Nanobody replacements on the helix-and-strand face of a Clostridium HicB family antitoxin

The surface covered by this binder is a mixed one: greasy side chains from a helix and a neighbouring strand lie side by side, with lysines, an arginine and a few acids around them. It belongs to a type II toxin-antitoxin system HicB family antitoxin from Clostridium, possibly a single domain of it. The binder is a nanobody, numbered sequentially along the chain shown. Everything reported here, structures and outcomes alike, was computed by a model rather than measured, so whether any of these designs binds is unknown.

Target sequence: MNVKLKIPVIIYKEGDTFTAEYVGLKNIEYGYSTLEELKKDFIKGIESGIEGLVEHNLSIPDTETIIKELRGELELQSFEMIQSIEFIEYTITA
Starting nanobody: DVQLVESGGGLVQPGGSLRLSCAASESIDDVLLMAWYRQGPGEQRELVAVILLGGKTFYADSVKGRFTISRDNAKNMVYLLMSNLRPEDTAVYYCNREGEPPWGQGTQVTVSS

The two are predicted to dock like this:
Amino acid sequence: MNVKLKIPVIIYKEGDTFTAEYVGLKNIEYGYSTLEELKKDFIKGIESGIEGLVEHNLSIPDTETIIKELRGELELQSFEMIQSIEFIEYTITA
Amino acid sequence: DVQLVESGGGLVQPGGSLRLSCAASESIDDVLLMAWYRQGPGEQRELVAVILLGGKTFYADSVKGRFTISRDNAKNMVYLLMSNLRPEDTAVYYCNREGEPPWGQGTQVTVSS
């Protein structure tokens, strides 16, 4: 009953800080001063996003839904603000 | 760990063209995102082009219309076709899968008259 997901994290550079958007999880974490600090939080950010979905009685997205949302973000966002896109594997146990 | 080997860089005059290649040591059939990044002298690595599983592509504004990313899943290859090159395109270019380390050594592109 383990579900493996790959969560795309879009990392934006906004002035002197970095922001992590956890695609599919409705979670955006602002205000990191370095990429290293942001990356240390990947698992916490995913878990916070999942917790928020559960609290609001929302479904955990499947891979197809996540990729559709990533595509939408890439179509809407200024690509120049994007520092990187990193996929983080996360396993959900039932 | 997946190994990515970039090649095809070189010295080229402004307005010239190059085709970069990236050979992956493992299948890329299921890889959700392949990307090209570049790093100029004294700069942070920046995202240049993205290709998603299914073939949709995205580009930085500075390279739109000049660069084309493509993937050949059967050959485990990713390409970056660069045309109308400018001095500001001078950088080490890196292929990457899904933002995962390790990064390859990159391939140097130098655009100079």

On the target, T63, I67, L70, R71, L74 and F79 lie in helices, while K6 and the run from Q83 to F87 lie in strands. In the starting model, the binder's CDR1 residue L32 packed on T63, I67 and F87, and its neighbour L33 on I85 and F87. In CDR2, L52, K56 and F58 gathered around R71, with F58 also reaching L74, E75 and F79. In CDR3, E98 formed a salt bridge with K6. The framework added Y37, whose side chain hydrogen-bonded to the backbone of I85, and L47, which packed on F79, I82 and I85.

Trial 1 combined L33W in CDR1 with G99K in CDR3. L33 had packed on the target's I85 and F87, while G99 only grazed I85 and E86. After L33W and G99K, the binder was predicted to hold on to the target far more loosely than the template did, so the template stayed. The model settled on no reliable placement, leaving no new contacts to interpret. Tryptophan's bulk may have been too much for the space leucine had filled, but the pair was not separated.

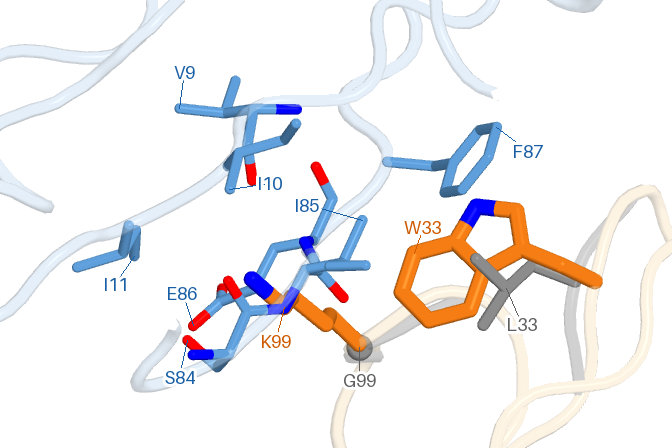
Close-up of L33W and G99K laid onto the earlier design's pose, with the old side chains gray, the new ones orange and the target's residues blue, including I85, E86 and F87. Dashes in these pictures mark polar contacts in a single prediction; the text follows the consensus of the predictions, so the two can differ.

Trial 2 paired R97Y with G99I, both in CDR3. R97 had sat near the target's K6, positive charge facing positive charge, and G99 made the same light touch as before. The computed verdict on R97Y with G99I was destabilizing for binding, and the template was kept. Neither Y97 nor I99 found a steady partner on the target, although the binder's Q44 now packed on K13. Removing a like charge might have been expected to help, so the contacts do not fully explain the drop.

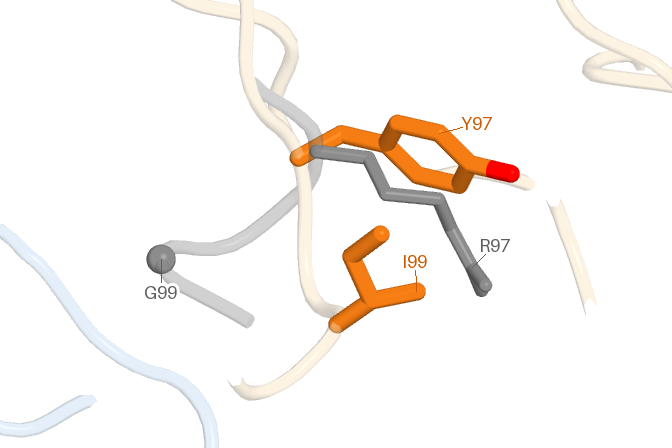
Close-up of G99I and R97Y, with the old binder laid onto the new pose and no target residue close enough to be drawn.

Trial 3 brought two CDR2 replacements, G54D and Y59L. G54 had no steady contact with the target, and Y59 only brushed F79. Predicted binding affinity following G54D and Y59L turned out higher, and this variant became the template. D54 formed a salt bridge with the target's R71, L59 still brushed F79, and the backbone hydrogen bond from R45 to Q83 disappeared. The likely reason is the new acid meeting a positive charge, though the share owed to Y59L is unknown.

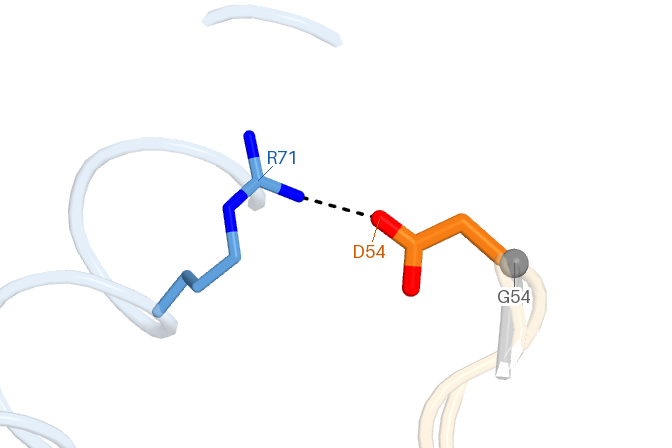
Close-up of G54D beside the target's R71.

Trial 4 joined L32E in CDR1 to F58S in CDR2. In the template, L32 packed on K6, T63, I67 and F87, and F58 on R71, L74, E75 and F79. Binding to the target after L32E and F58S was predicted to be reduced, tentatively, and the template did not change. E32 kept I67 and F87 and gained a salt bridge with R71, while S58 just grazed L74 and F79. Elsewhere, K56 formed a salt bridge with E75, and R45 recovered its backbone hydrogen bond to Q83. One plausible cost was placing a charge against the greasy I67 and F87.

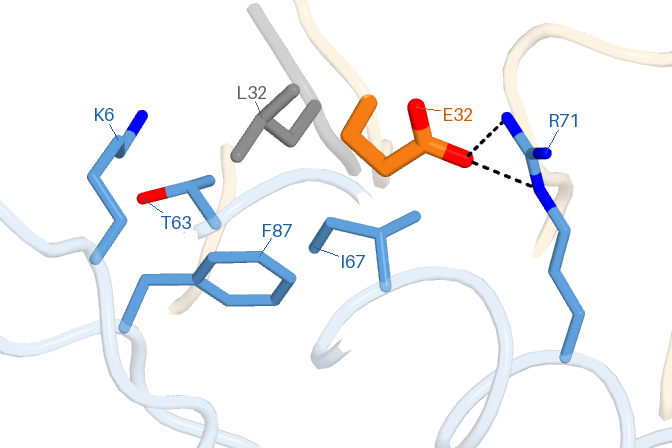
Close-up of L32E with the target's K6, T63, I67, R71 and F87.

Trial 5 stayed in CDR2 with F58L and L59M. F58 still held R71, L74, E75 and F79, and L59 lightly touched F79. Carrying F58L and L59M, the binder was predicted to be unchanged in binding in relation to the template, which was retained. L58 lost only R71 from that set, M59 touched F79 as lightly as L59 had, and the binder's D61 no longer sat close to the like-charged E80. Swapping nonpolar side chains for other nonpolar ones probably left the character of this patch intact.

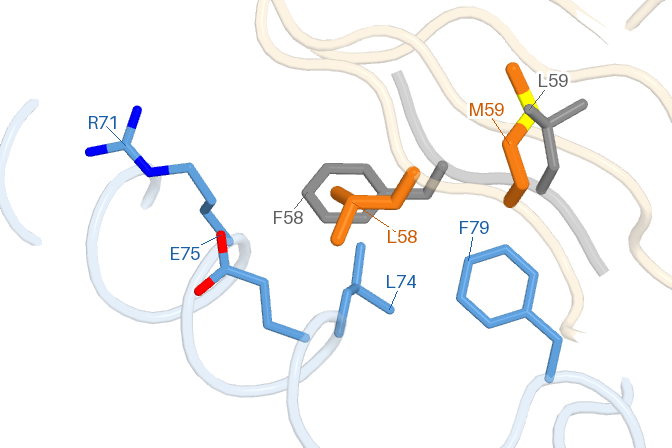
Close-up of F58L and L59M with the target's R71, L74, E75 and F79.

Trial 6 put larger aromatics into two loops, L32F in CDR1 and F58W in CDR2. L32 covered K6, T63, I67 and F87; F58 covered R71, L74, E75 and F79. Seemingly, the predicted affinity of the L32F and F58W variant was far lower than that of the template, and neither replacement was carried forward. The model gave no placement firm enough to read contacts from. Tryptophan's extra size at 58 may have been hard to accommodate, but this trial could not isolate it from L32F.

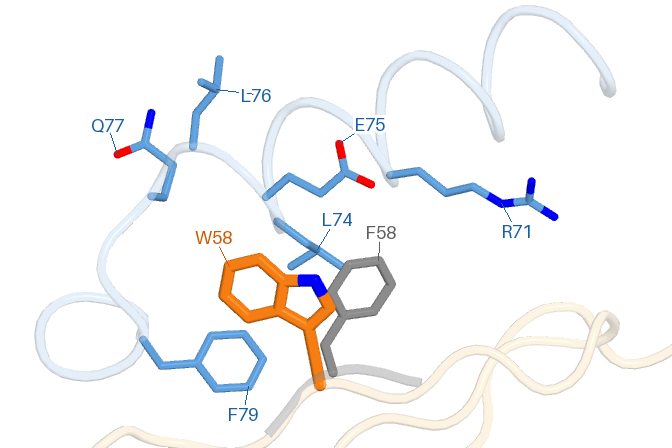
Close-up of F58W with target residues including R71, L74, E75 and F79.

Trial 7 tested V50L and F58Q, both in CDR2. V50 packed on the target's F79, next to the broader contacts of F58 with R71, L74, E75 and F79. After V50L and F58Q, the binder was predicted to hold on far more loosely than the template, which stayed in place. Yet L50 packed on both L74 and F79, and Q58 packed on the same two residues while its side chain hydrogen-bonded to the backbone of L74. R71 and E75 were lost from position 58, but these contacts do not account for so large a drop.

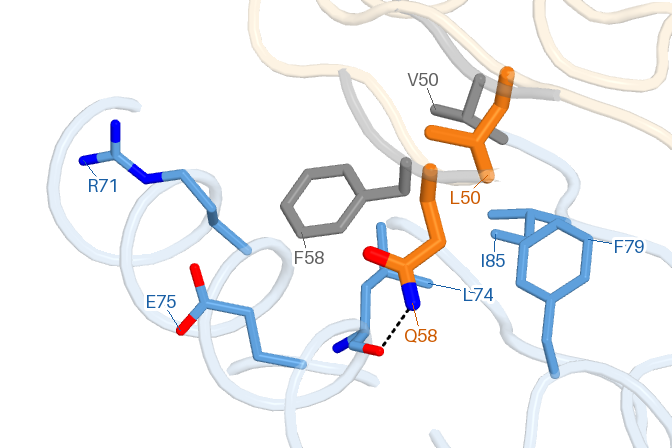
Close-up of F58Q and V50L with the target's R71, L74, E75, F79 and I85.

Trial 8 combined L32I in CDR1 with E98L in CDR3. L32 packed on K6, T63, I67 and F87. E98 made a salt bridge with K6, packed on F87 and shared a backbone-to-backbone hydrogen bond with it. The modelled verdict on L32I with E98L was strongly destabilizing for binding, and the template held. No dependable pose emerged. Leucine cannot pair with a lysine's charge as glutamate does, which may have contributed, although L32I changed at the same time.

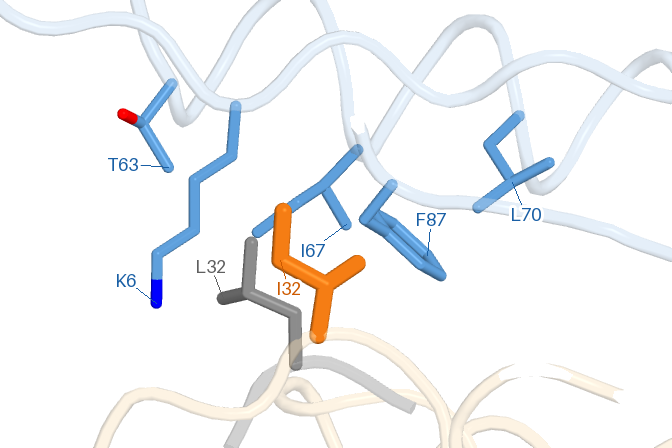
Close-up of L32I with the target's K6, T63, I67, L70 and F87.

Trial 9 introduced K56S in CDR2 and P101E in CDR3. K56 lay against R71, and P101 had no steady target contact. Predicted binding affinity following K56S and P101E turned out higher, so both replacements entered the template. S56 still packed on R71, and E101 came lightly against K39. Both changes made the binder less positive near positively charged target residues, a plausible reason for the gain, but their effects were not separated.

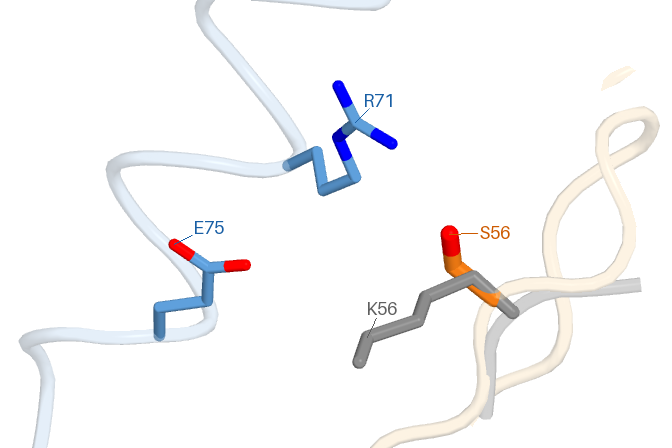
Close-up of K56S with the target's R71 and E75.

Trial 10 applied L32Y in CDR1 and S56A in CDR2. In the new template, L32 packed on K6, I67 and F87, and S56 on R71. Binding to the target after L32Y and S56A was predicted to be unchanged, tentatively, and the template was left alone. Y32 kept all three partners and added T63, while A56 still packed on R71. Tyrosine's aromatic ring can probably cover greasy residues much as leucine does.

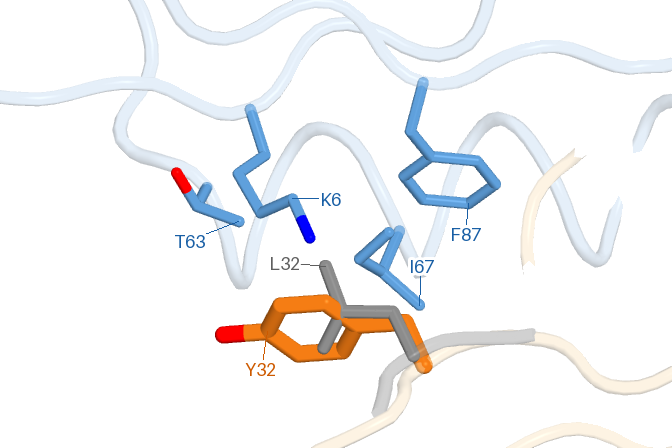
Close-up of L32Y with the target's K6, T63, I67 and F87.

Trial 11 placed isoleucine at two positions, L33I in CDR1 and F58I in CDR2. L33 packed on I85 and F87, and F58 on R71, L74, E75 and F79. Carrying L33I and F58I, the binder was predicted to be impaired in binding in relation to the template, which was kept. I33 held both of its partners and I58 lost only R71. S56 gained a hydrogen bond to R71, but V50 no longer packed on F79. That lost nonpolar contact may be part of the cost.

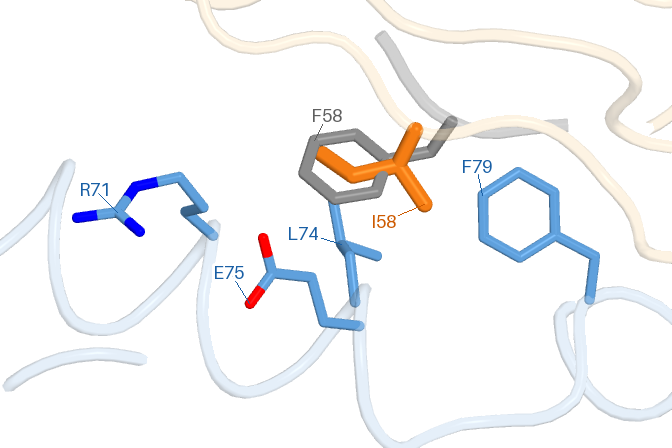
Close-up of F58I with the target's R71, L74, E75 and F79.

Trial 12 joined S56Q in CDR2 to G99K in CDR3. S56 packed on R71, and G99 now shared a backbone-to-backbone hydrogen bond with the target's I85. Seemingly, the predicted affinity of the S56Q and G99K variant was lower than that of the template, and the template remained. Q56 gained hydrogen bonds to R71 and E75, and the binder's E100 made a salt bridge with K39 while sitting near the like-charged E86. K99, however, only touched E86 lightly, and the bond to I85 was gone. Losing that backbone link may have outweighed the added polar contacts.

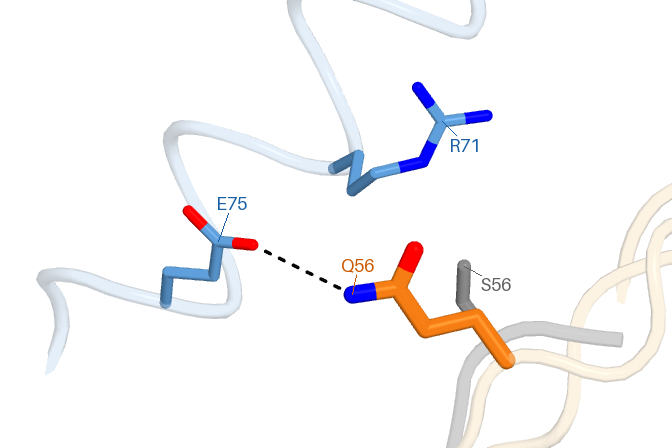
Close-up of S56Q with the target's R71 and E75.

Trial 13 altered neighbouring CDR3 residues with E98F and G99H. E98 held K6 by a salt bridge and F87 by packing and a backbone-to-backbone hydrogen bond; G99 had its own backbone bond with I85. After E98F and G99H, the binder was predicted to hold on far more loosely than the template, and the pair was dropped. F98 kept only its packing on F87, and H99 lightly touched K39 and E86. L52 gained L70 and D54 gained I67, but Y37 lost S84 and its side-chain hydrogen bond to the backbone of I85, and L47 lost I82. Phenylalanine cannot replace the charge pairing with K6, a likely part of the loss.

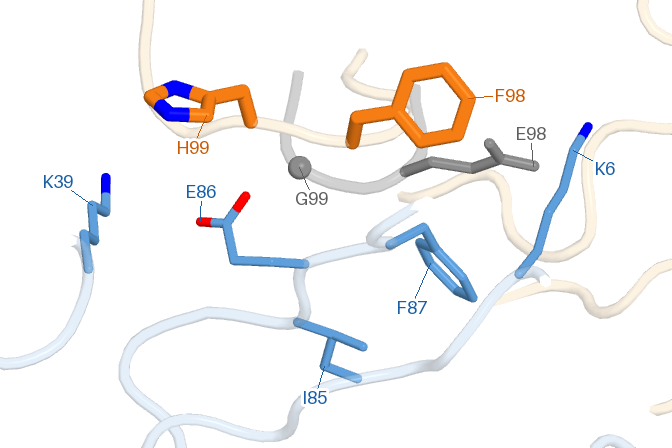
Close-up of E98F and G99H with the target's K6, K39, I85, E86 and F87.

Trial 14 paired L33M in CDR1 with F58S in CDR2. L33 packed on I85 and F87, and F58 on R71, L74, E75 and F79. The computed verdict on L33M with F58S was stabilizing for binding, and the variant became the template. M33 kept both partners, and S58 kept L74 and F79 while giving up R71 and E75. V50 now also packed on L74, and L52 reached I67 and L70. The smaller serine may have made room for these nonpolar neighbours. F58S had fared worse beside L32E, so its value appears to depend on its company.

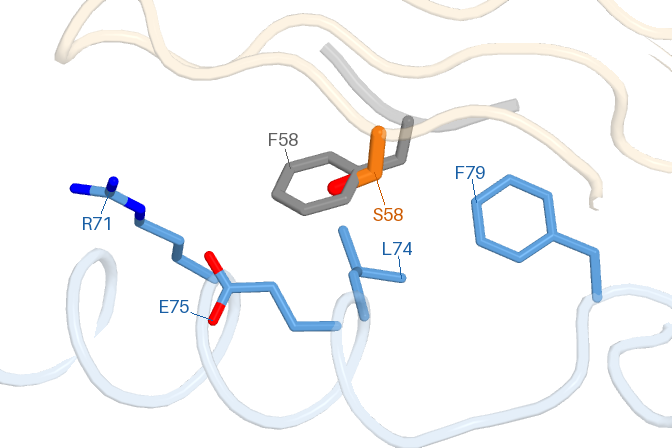
Close-up of F58S with the target's R71, L74, E75 and F79.

Trial 15 combined L32I in CDR1 with L59Y in CDR2, the latter restoring the starting residue. L32 packed on K6, T63, I67 and F87, and L59 brushed F79. Predicted binding affinity following L32I and L59Y turned out about unchanged, so the template stood. I32 kept I67 and F87 but not K6 or T63, Y59 touched F79 no more firmly, and L53 began packing on I67. Isoleucine is still nonpolar, which probably suits the greasy pair it kept.

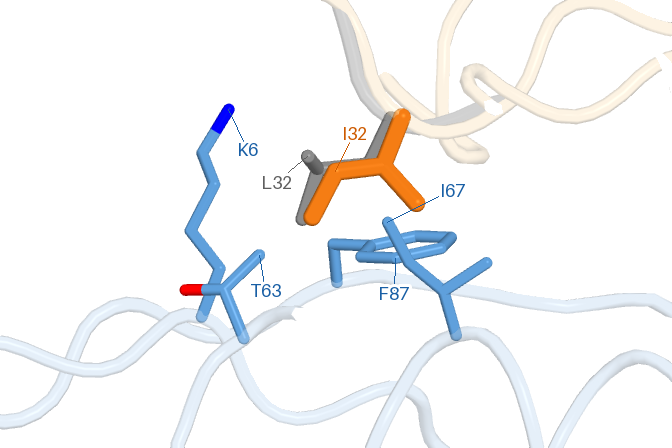
Close-up of L32I with the target's K6, T63, I67 and F87.

Trial 16 installed two phenylalanines, D54F in CDR2 and G99F in CDR3. D54 now packed on I67, and G99 retained its backbone bond with I85. Binding to the target after D54F and G99F was predicted to be greatly reduced, tentatively, and the template was unchanged. F54 packed on E64 and I67, F99 on S84 and E86, and E100 formed a salt bridge with K6. In exchange, the backbone hydrogen bonds of residues 98 and 99 to the target vanished, along with the contacts of L32 with T63 and Y37 with S84. A bulky side chain in place of glycine may have disturbed this backbone pairing.

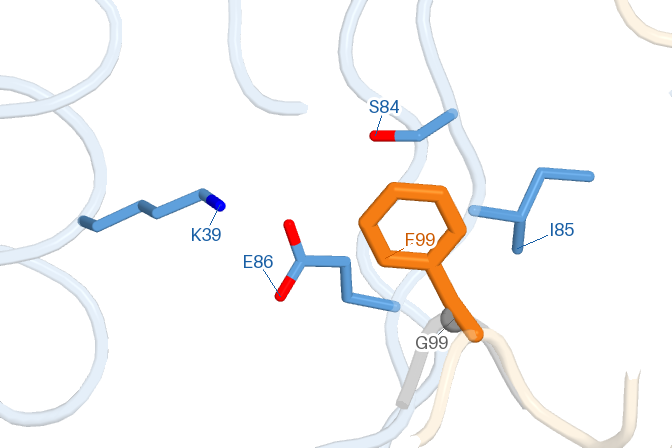
Close-up of G99F with the target's K39, S84, I85 and E86.

Trial 17 set L52F beside S58W in CDR2. L52 packed on I67, L70, R71 and L74, and S58 on L74 and F79. Carrying L52F and S58W, the binder was predicted to be severely impaired in binding in relation to the template, and neither was adopted. F52 lost I67, while W58 packed on L74, hydrogen-bonded to its backbone through the side chain, and lost F79. L47 and E46 picked up I85 and M81, but V50 let go of both L74 and F79, and L47 also left F79. The added bulk probably pushed these neighbours off the greasy patch.

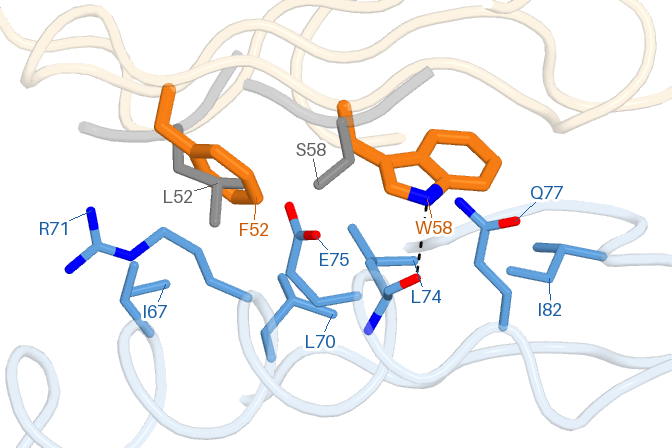
Close-up of L52F and S58W with target residues including I67, L70, R71 and L74.

The overall best design was therefore the template from trial 14, carrying L33M, G54D, K56S, F58S, Y59L and P101E. It was predicted to bind far better than the starting nanobody, with a confidently modelled interface.

Best design: DVQLVESGGGLVQPGGSLRLSCAASESIDDVLMMAWYRQGPGEQRELVAVILLDGSTSLADSVKGRFTISRDNAKNMVYLLMSNLRPEDTAVYYCNREGEEPWGQGTQVTVSS

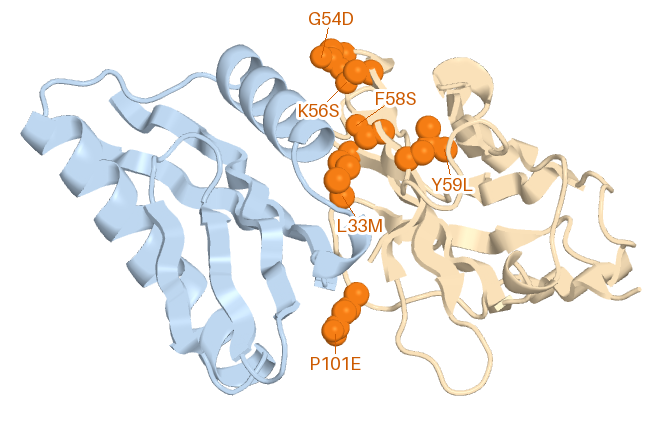
The whole final complex, with the target pale blue, the binder pale orange and the side chains that differ from the start shown as orange spheres.

For this target, the predictions favor nonpolar cover over the helix and strand, with charge placed only where it has a partner. Position 32 wants a side chain that can lie on I67 and F87: leucine served throughout, isoleucine and tyrosine each appeared in a neutral pair, and glutamate appeared in a losing one. At 33, methionine on I85 and F87 was part of a gain, whereas tryptophan and isoleucine came with losses. V50 and L52 are best left as they are, close to L74 and its neighbours. Position 58 beside them seems to favor a small residue; serine came with both a loss and a gain, leucine was neutral in its pair, and tryptophan fell sharply both times.

The predictions also favor keeping E98 against K6, since both of its replacements came with large losses, and keeping glycine at 99, where lysine, isoleucine, histidine and phenylalanine all came with losses. An acid at 54 looks useful near R71, although its salt bridge gave way to packing on I67 in the best design. At 56, a small, uncharged residue against R71 looks sufficient, while position 59 seems to matter little. What to avoid is bulk at 58 and 99, the loss of the acid at 98, and an unneeded charge over I67 and F87. Because replacements always came in pairs, each of these preferences remains an inference to be tested one position at a time.